# Fitting a nanobody to a Halodesulfurarchaeum acetyltransferase

This site on an acetyltransferase from Halodesulfurarchaeum poses a mixed chemical problem. Nonpolar side chains from strands and a helix lie beside loops bearing arginine, serine and glutamine, so a binder meets greasy surface, positive charge and hydrogen-bonding groups within one footprint. Every structure and binding outcome here is computed, and none is measured.

Target sequence: MIVEPAQAGELAAVMNVLDGADLAIEVGHVEQAIGAEQVLLARSRAGTVLAALVGCAREDSTRIEAIAVRPGRRGQGIGTALIRAAGQRWGTLTAEFDPPLAPFYRQAGFEIEGTDRCHGRRWP

Starting nanobody: EVKLVESGGGLVQPGGSLRLSCAASGSISSFLDMGWYRQTPGKQRDLVADIFSGGNADYGDSVKGRFTISRDNTKNTVYLQMNSLKPEDTAVYYCYGNDDVNTPYWGQGTQVTVSS

Predicted structure:
Amino acid sequence: MIVEPAQAGELAAVMNVLDGADLAIEVGHVEQAIGAEQVLLARSRAGTVLAALVGCAREDSTRIEAIAVRPGRRGQGIGTALIRAAGQRWGTLTAEFDPPLAPFYRQAGFEIEGTDRCHGRRWP
Amino acid sequence: EVKLVESGGGLVQPGGSLRLSCAASGSISSFLDMGWYRQTPGKQRDLVADIFSGGNADYGDSVKGRFTISRDNTKNTVYLQMNSLKPEDTAVYYCYGNDDVNTPYWGQGTQVTVSS
Repeated sequence: MIVEPAQAGELAAVMNVLDGADLAIEVGHVEQAIGAEQVLLARSRAGTVLAALVGCAREDSTRIEAIAVRPGRRGQGIGTALIRAAGQRWGTLTAEFDPPLAPFYRQAGFEIEGTDRCHGRRWP
Repeated sequence: EVKLVESGGGLVQPGGSLRLSCAASGSISSFLDMGWYRQTPGKQRDLVADIFSGGNADYGDSVKGRFTISRDNTKNTVYLQMNSLKPEDTAVYYCYGNDDVNTPYWGQGTQVTVSS
């Protein structure tokens, strides 16, 4: 699997993945994030798009605003590996999510707080 | 430490078939993807095939329709069925895998020679 920052010409590929996960995120926001090198795109060795992650840089961390894996590619560790690549690139990661996602973020190395609304932090 | 060991290479006539195997010394269930590259002298390694743990496979353009990759996680083995072999398929074939942190592992290679 190859993980790289999305390029300006890849906006449609990123949005296709995010829309396939039914994530409500604005195209303009994603486009700005691509320009800031805050969007990671995961591809197979053959170039097939597998997953995307949208980050938002903070002073001491990067918040994960969206992460999606193509429906036919889920359950194979791709999402976790994409988070690990983000951590290698950006350092400390944060995320907010509902409790059903806690097993995924815990497996990705997040320390999780809260019960109704979860807050995760992943150190490098 | 996981080691990858290729087997099944050899000499075959054009139009023939070979089956390559790549046995891992440990569990491959944690590997994101595994597959095959090939290399001829003086050239870069070319992707042959890539397969994920769920069975999703991708192929290099030059081998589509002729080669089939498969993965058996219970036997810790990846296979490459090569049909309708051509002289252009002559190369060293390398098995590779990426673990759950996307660290690459490579085998030592096995020679495939397609010649009359």

Residues are numbered sequentially along each chain, without an antibody numbering scheme. Each variant makes one substitution in the parent sequence, meaning the best nanobody so far, and is compared with it.

## Variant 1: D50P

Q: The binder's Asp50, in CDR2, rests against the target's Arg45. Assess whether D50P damages predicted binding.

A: It does, severely, and the parent sequence stays. No reliable bound arrangement emerges. Proline removes a negative charge beside arginine and also constrains the backbone, and either could be responsible.

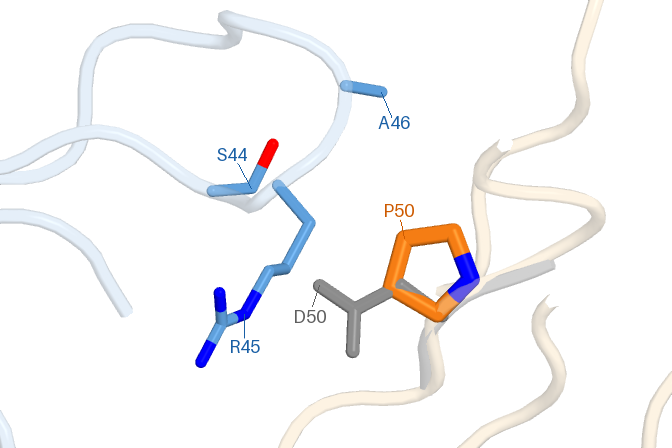
D50P overlaid on the parent's pose near target Ser44, Arg45 and Ala46, with the old side chain gray, the new one orange and target residues blue. These views use one predicted model apiece and draw its polar contacts as dashes; a bond that most other predictions lack is treated as absent in the text.

## Variant 2: G55K

Q: The binder's Gly55, in CDR2, only grazes the target's Gln76. Does G55K make the modelled binder stickier?

A: No, it is about equally sticky, and lysine is not kept. Lys55 finds no lasting partner, probably facing solvent. The binder's Asp50 loses its packing on Arg45 and Asn56 its hydrogen bond to Gln76, without evident cost.

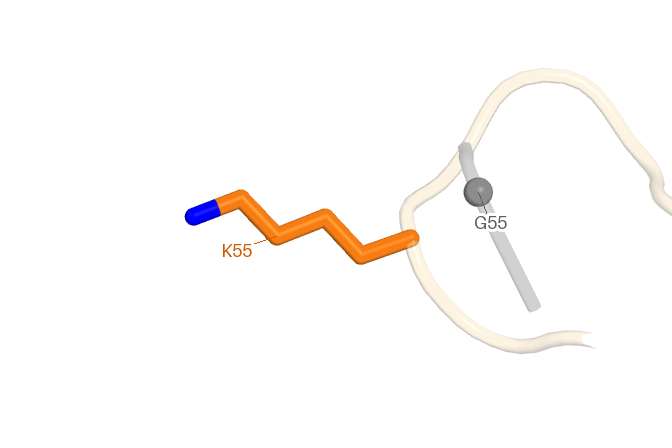
G55K in close-up, with no target residue near enough to draw.

## Variant 3: L32E

Q: The binder's Leu32, in CDR1, nestles among the target's Met1, Gly77, Ile78 and Ala81. Predict the effect of L32E on complex formation.

A: Complex formation is predicted to be strongly disfavoured, so leucine stays. The model cannot place the variant with confidence. Burying a carboxylate in this nonpolar patch would probably strip away its water without supplying a compensating partner.

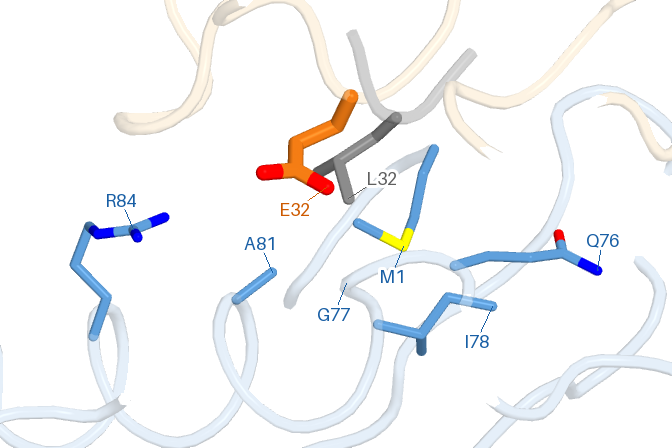
L32E beside target Met1, Gly77, Ile78 and Ala81.

## Variant 4: D50Q

Q: D50Q replaces the binder aspartate lying against the target's Arg45 with a longer, neutral amide. Describe the predicted binding consequence.

A: Decline. Gln50 touches target Ser44 and Arg45 and hydrogen-bonds to the Arg45 backbone, while the binder's Asp33 gains a salt bridge to that arginine. However, binder Asp58 loses its Ser44 hydrogen bond and Ala46 packing. The new contacts apparently cannot repay these losses and the missing charge, and aspartate stays.

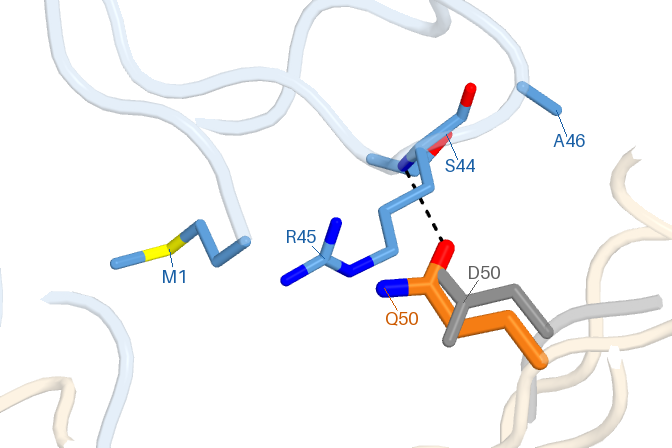
D50Q with target Met1, Ser44, Arg45 and Ala46.

## Variant 5: D33L

Q: The binder's Asp33, in CDR1, hydrogen-bonds to the backbone of the target's Met1. Assess whether D33L harms predicted binding.

A: It does; predicted binding suffers greatly, and the substitution is dropped. No dependable complex is found. Leucine's side chain cannot accept a hydrogen bond, and it removes negative charge near the target's Arg45, both plausible causes.

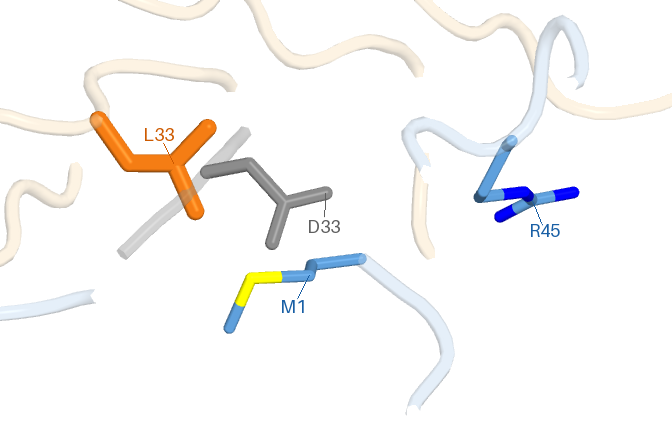
D33L near target Met1 and Arg45.

## Variant 6: N98I

Q: The binder's Asn98, in CDR3, hydrogen-bonds to the target's Arg45. Is the nanobody predicted to be stickier with N98I?

A: No, about equally sticky, so the parent sequence stands. Ile98 leans against Arg45, and the binder's Asn102 loses its hydrogen bond to the target's Met1 backbone. Nonpolar contact with the long arginine side chain may roughly offset the lost polar bonds.

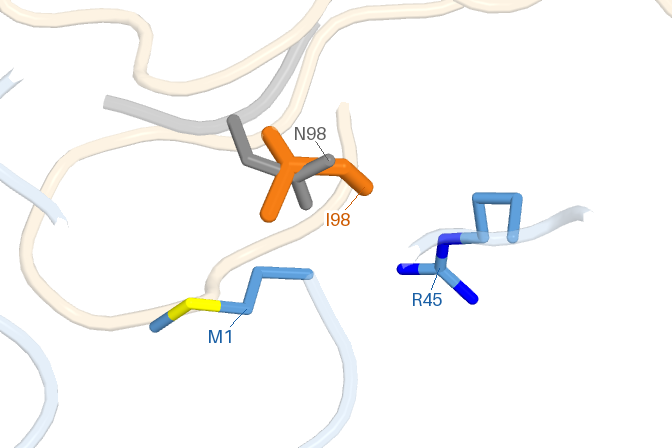
N98I alongside target Met1 and Arg45.

## Variant 7: F52T

Q: The ring of the binder's Phe52, in CDR2, contacts the target's Met1, Ser44, Leu50 and Ile78. Predict how F52T affects complex formation.

A: Complex formation is predicted to be heavily disfavoured, and phenylalanine remains. The variant has no trustworthy docked position. Threonine cannot cover the same nonpolar surface, but without a modelled interface it is unclear whether size is the cause.

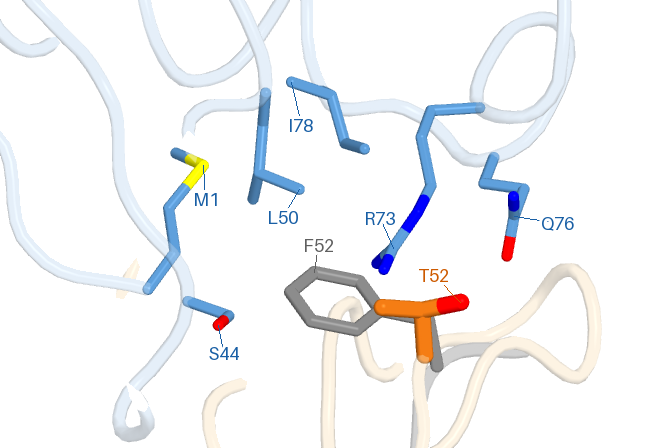
F52T overlaid on the parent's pose, with target Met1, Ser44, Leu50 and Ile78.

## Variant 8: D50N

Q: D50N keeps the shape of the binder residue touching the target's Arg45 but removes its charge. What, is the predicted binding consequence?

A: Decline. Asn50 still rests on Arg45, but the binder's Asp58 loses its hydrogen bond to target Ser44. Since even this close mimic falls short, the negative charge probably matters. Aspartate is retained.

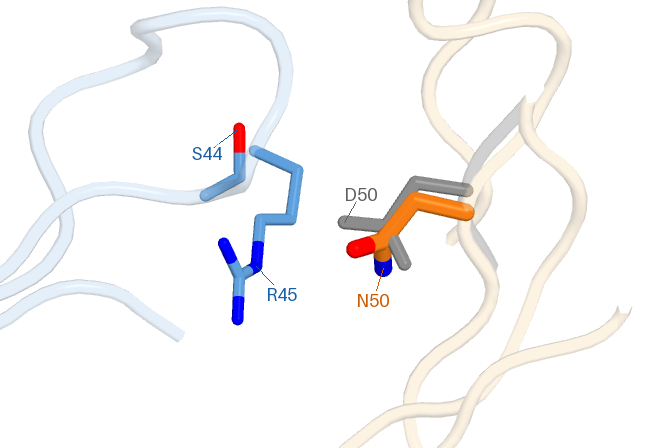
D50N next to target Ser44 and Arg45.

## Variant 9: N102V

Q: The binder's Asn102, in CDR3, hydrogen-bonds to the target's Met1 backbone. Assess whether N102V damages predicted binding.

A: It doesn't; predicted binding is stable, and the parent sequence is unchanged. Val102 packs against Met1, as the binder's Asp33 now does too. Nonpolar contact seems a fair exchange for this hydrogen bond.

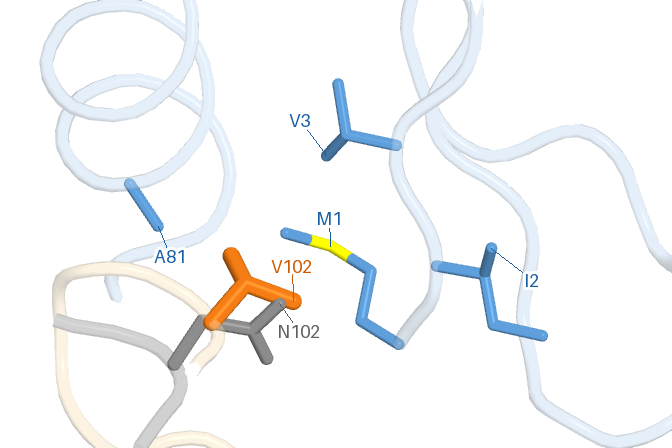
N102V near target Met1, Ile2, Val3 and Ala81.

## Variant 10: F52S

Q: F52S puts serine in place of the binder ring that contacts the target's Met1, Ser44, Leu50 and Ile78. Does it make the modelled nanobody stickier?

A: No, about equally sticky, and it is not adopted. Ser52 hydrogen-bonds to target Gln76, and binder Asn56 to target Arg73. Meanwhile, binder Gly54 loses its backbone bond to Gln76 and Asp58 its salt bridge to Arg73. A rearranged polar network can apparently replace the ring. The contacts do not explain why serine manages this when threonine does not.

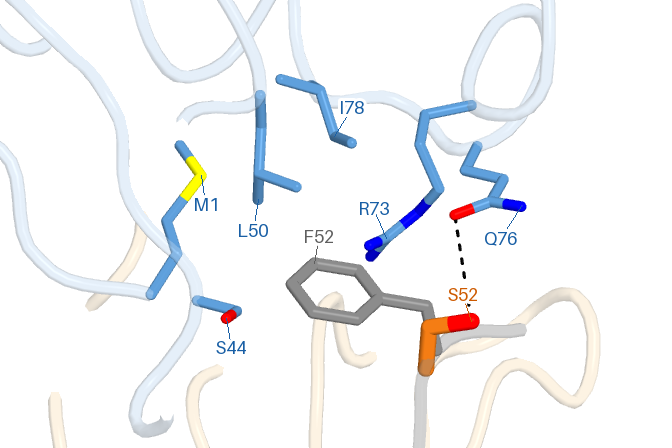
F52S among target Met1, Ser44, Leu50, Arg73, Gln76 and Ile78.

## Variant 11: N98E

Q: N98E places an acid where the binder's Asn98 hydrogen-bonds to the target's Arg45. Predict the outcome for complex formation.

A: Complex formation is predicted to be favoured, and this variant becomes the parent sequence. Glu98 forms a salt bridge with Arg45 and a hydrogen bond to the target's Met1 backbone. Binder Asp33 also pairs with Arg45.

Elsewhere, binder Asp58 trades its hydrogen bond to target Ser44 for packing and leaves Ala46, while binder Asp100 loses its salt bridge to target Arg84. Charge pairing at Arg45 likely outweighs these losses, offering something neither asparagine nor isoleucine can.

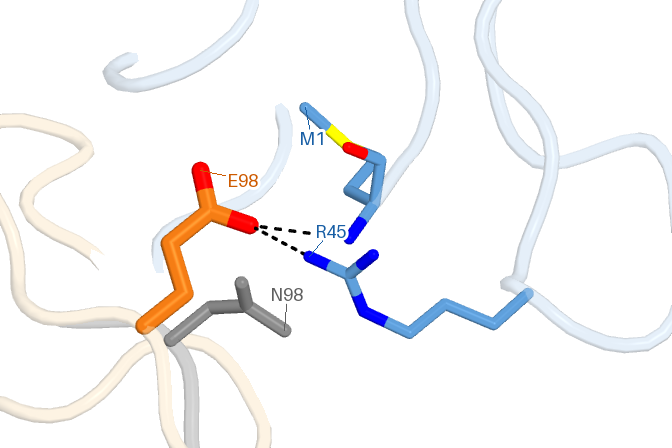
N98E with target Met1 and Arg45.

## Variant 12: L32F

Q: L32F puts an aromatic ring where the binder's Leu32 meets the target's Met1, Gly77, Ile78 and Ala81. Give the predicted binding consequence.

A: Collapse. No convincing complex is modelled, and leucine stays. Because both glutamate and phenylalanine fare badly, the patch seems to select for shape as well as nonpolar character. A rigid ring may be too bulky here.

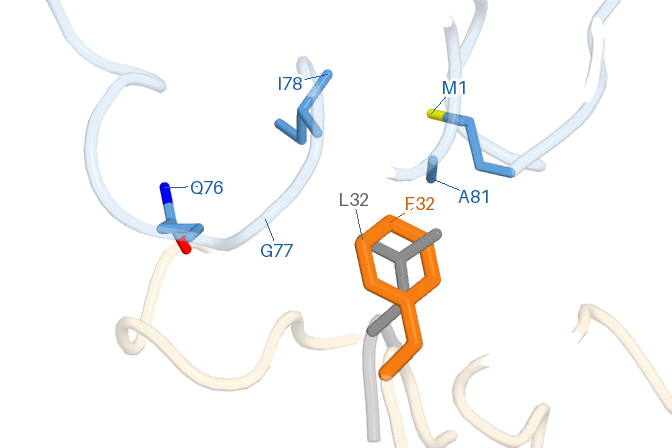
L32F against target Met1, Gly77, Ile78 and Ala81.

## Variant 13: N56K

Q: In the current parent sequence, CDR2's Asn56 touches the target's Arg73 and hydrogen-bonds to Gln76 and the Gly72 backbone. Assess whether N56K damages predicted binding.

A: It does; predicted binding suffers, and lysine is discarded. Lys56 keeps only the Arg73 contact. The binder's Asp33 and Asp50 also lose their hydrogen bonds to the backbones of target Met1 and Arg45, respectively. A long cation beside arginine probably brings repulsion and overshoots the nearby polar partners.

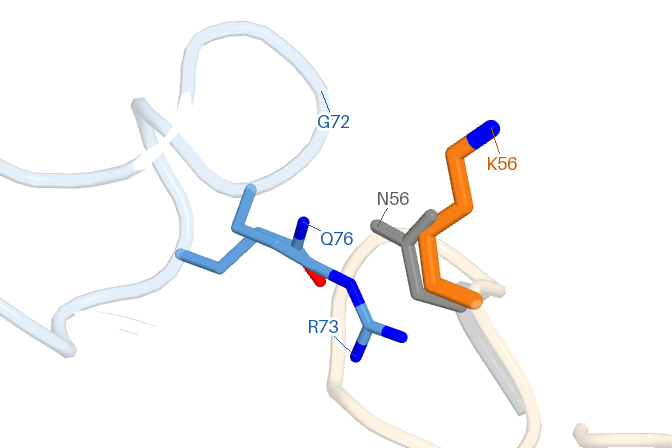
N56K near target Gly72, Arg73 and Gln76.

## Variant 14: L32D

Q: L32D sets a short acid where the binder's leucine contacts the target's Met1, Gly77, Ile78 and Ala81. Is the result predicted to be stickier?

A: No, far less sticky, so the parent sequence holds. The binder's placement becomes uncertain. Aspartate branches much as leucine does, but its charge probably suits this nonpolar patch no better than glutamate's.

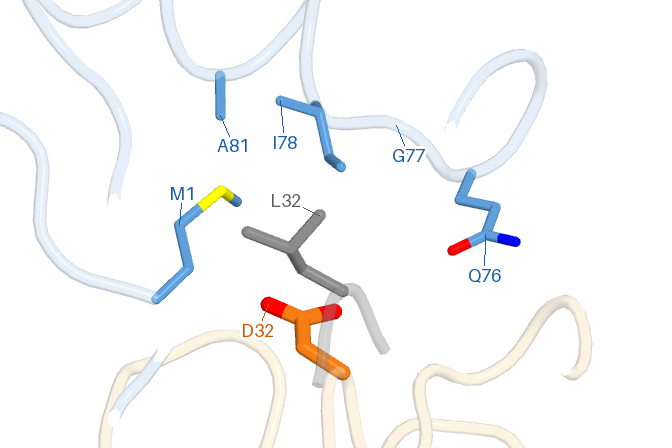
L32D facing target Met1, Gly77, Ile78 and Ala81.

## Variant 15: N56S

Q: N56S shortens the binder side chain that touches the target's Arg73 and bonds to Gly72 and Gln76. Predict its effect on complex formation.

A: Complex formation is predicted to be favoured, and Ser56 joins Glu98 in the parent sequence. Serine gives up the Gly72 bond, keeps the Arg73 contact and hydrogen-bonds to Gln76 through both side chain and backbone. Binder Gly55 adds a backbone bond to Gln76, and Phe52 now packs against it. The smaller residue seems to let CDR2 settle around this glutamine.

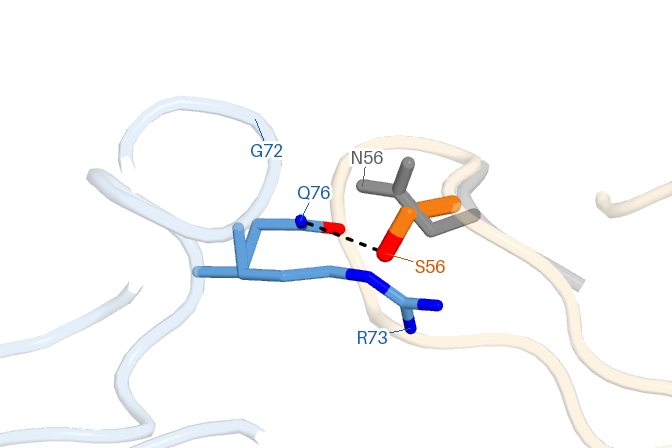
N56S beside target Gly72, Arg73 and Gln76.

## Variant 16: D50N

Q: With Glu98 and Ser56 present, the binder's Asp50 touches the target's Arg45 and hydrogen-bonds to its backbone. Describe the predicted binding consequence of D50N.

A: Decline, this time a steep one, and aspartate stays. Asn50 hardly reaches Arg45, and the binder's Phe52 loses contact with target Ser44. The extra acid at position 98 apparently cannot stand in for the one at position 50.

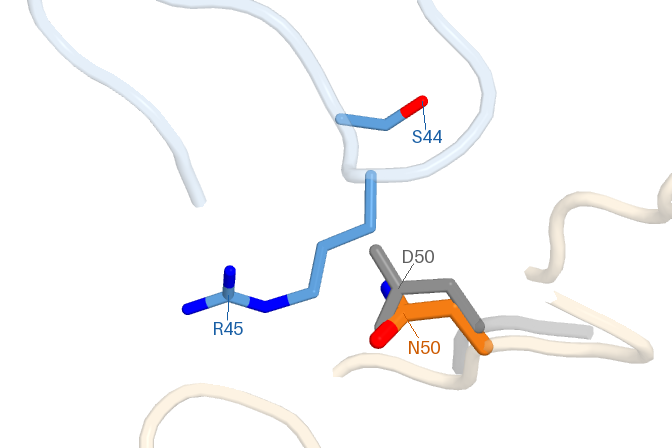
D50N in the updated parent sequence, near target Ser44 and Arg45.

## Variant 17: S53T

Q: The binder's Ser53, in CDR2, hydrogen-bonds to the target's Gln76 backbone. Assess whether S53T damages predicted binding.

A: It does; predicted binding suffers, so serine remains. Thr53 only brushes Gln76, and the binder's Phe52 loses its packing there. Threonine retains a hydroxyl, but its added methyl may crowd the loop or turn that hydroxyl away.

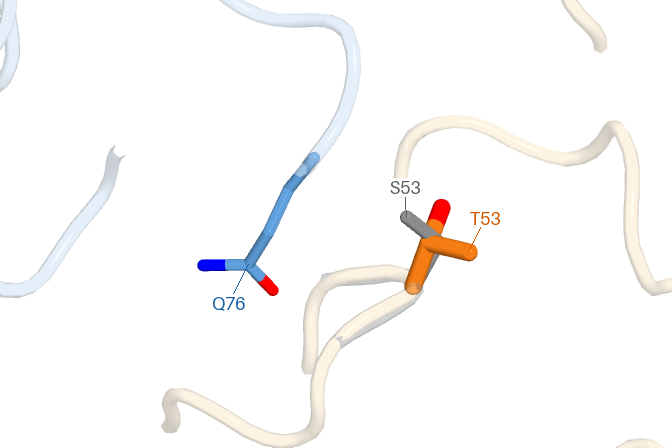
S53T next to target Gln76.

## The resulting nanobody

The best design carries N98E and N56S. It is predicted to bind far better than the starting nanobody, and its interface is modelled with confidence.

Final sequence: EVKLVESGGGLVQPGGSLRLSCAASGSISSFLDMGWYRQTPGKQRDLVADIFSGGSADYGDSVKGRFTISRDNTKNTVYLQMNSLKPEDTAVYYCYGEDDVNTPYWGQGTQVTVSS

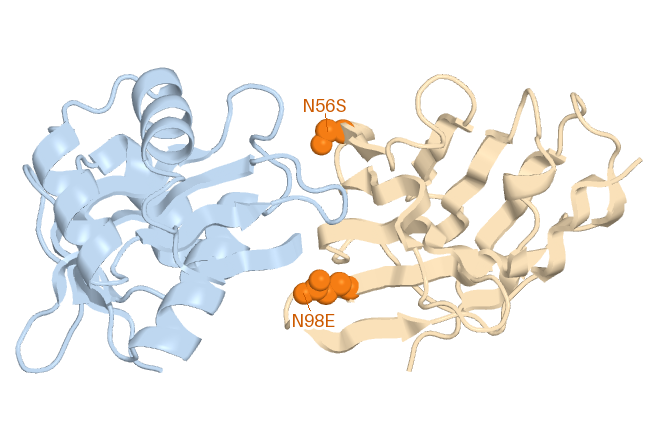
The whole final complex, with the target pale blue, the binder pale orange and the side chains that differ from the start as orange spheres.

## What this target wants

The predictions favour acids around the target's Arg45. Binder Asp33 and Glu98 form salt bridges to it, Asp50 bonds to its backbone, and Tyr37, Leu47 and Tyr96 pack against it. The nonpolar patch at target Met1, Gly77, Ile78 and Ala81 prefers leucine at binder position 32.

Around the target's Gln76, the models favour small residues at binder positions 53 to 56, with serine at each end and backbone hydrogen bonds between. Binder Phe52 covers the neighbouring nonpolar surface, although serine does about as well in the starting background. Binder Asp58 links target Ser44, Thr48 and Arg73, but is not tested by substitution. Positions 55 and 102 each tolerate the one change tried.

The predictions argue against removing the acid at binder position 33 or 50, putting an acid or an aromatic ring at 32, using threonine at 52 or 53, and placing lysine at 56 beside the target's Arg73.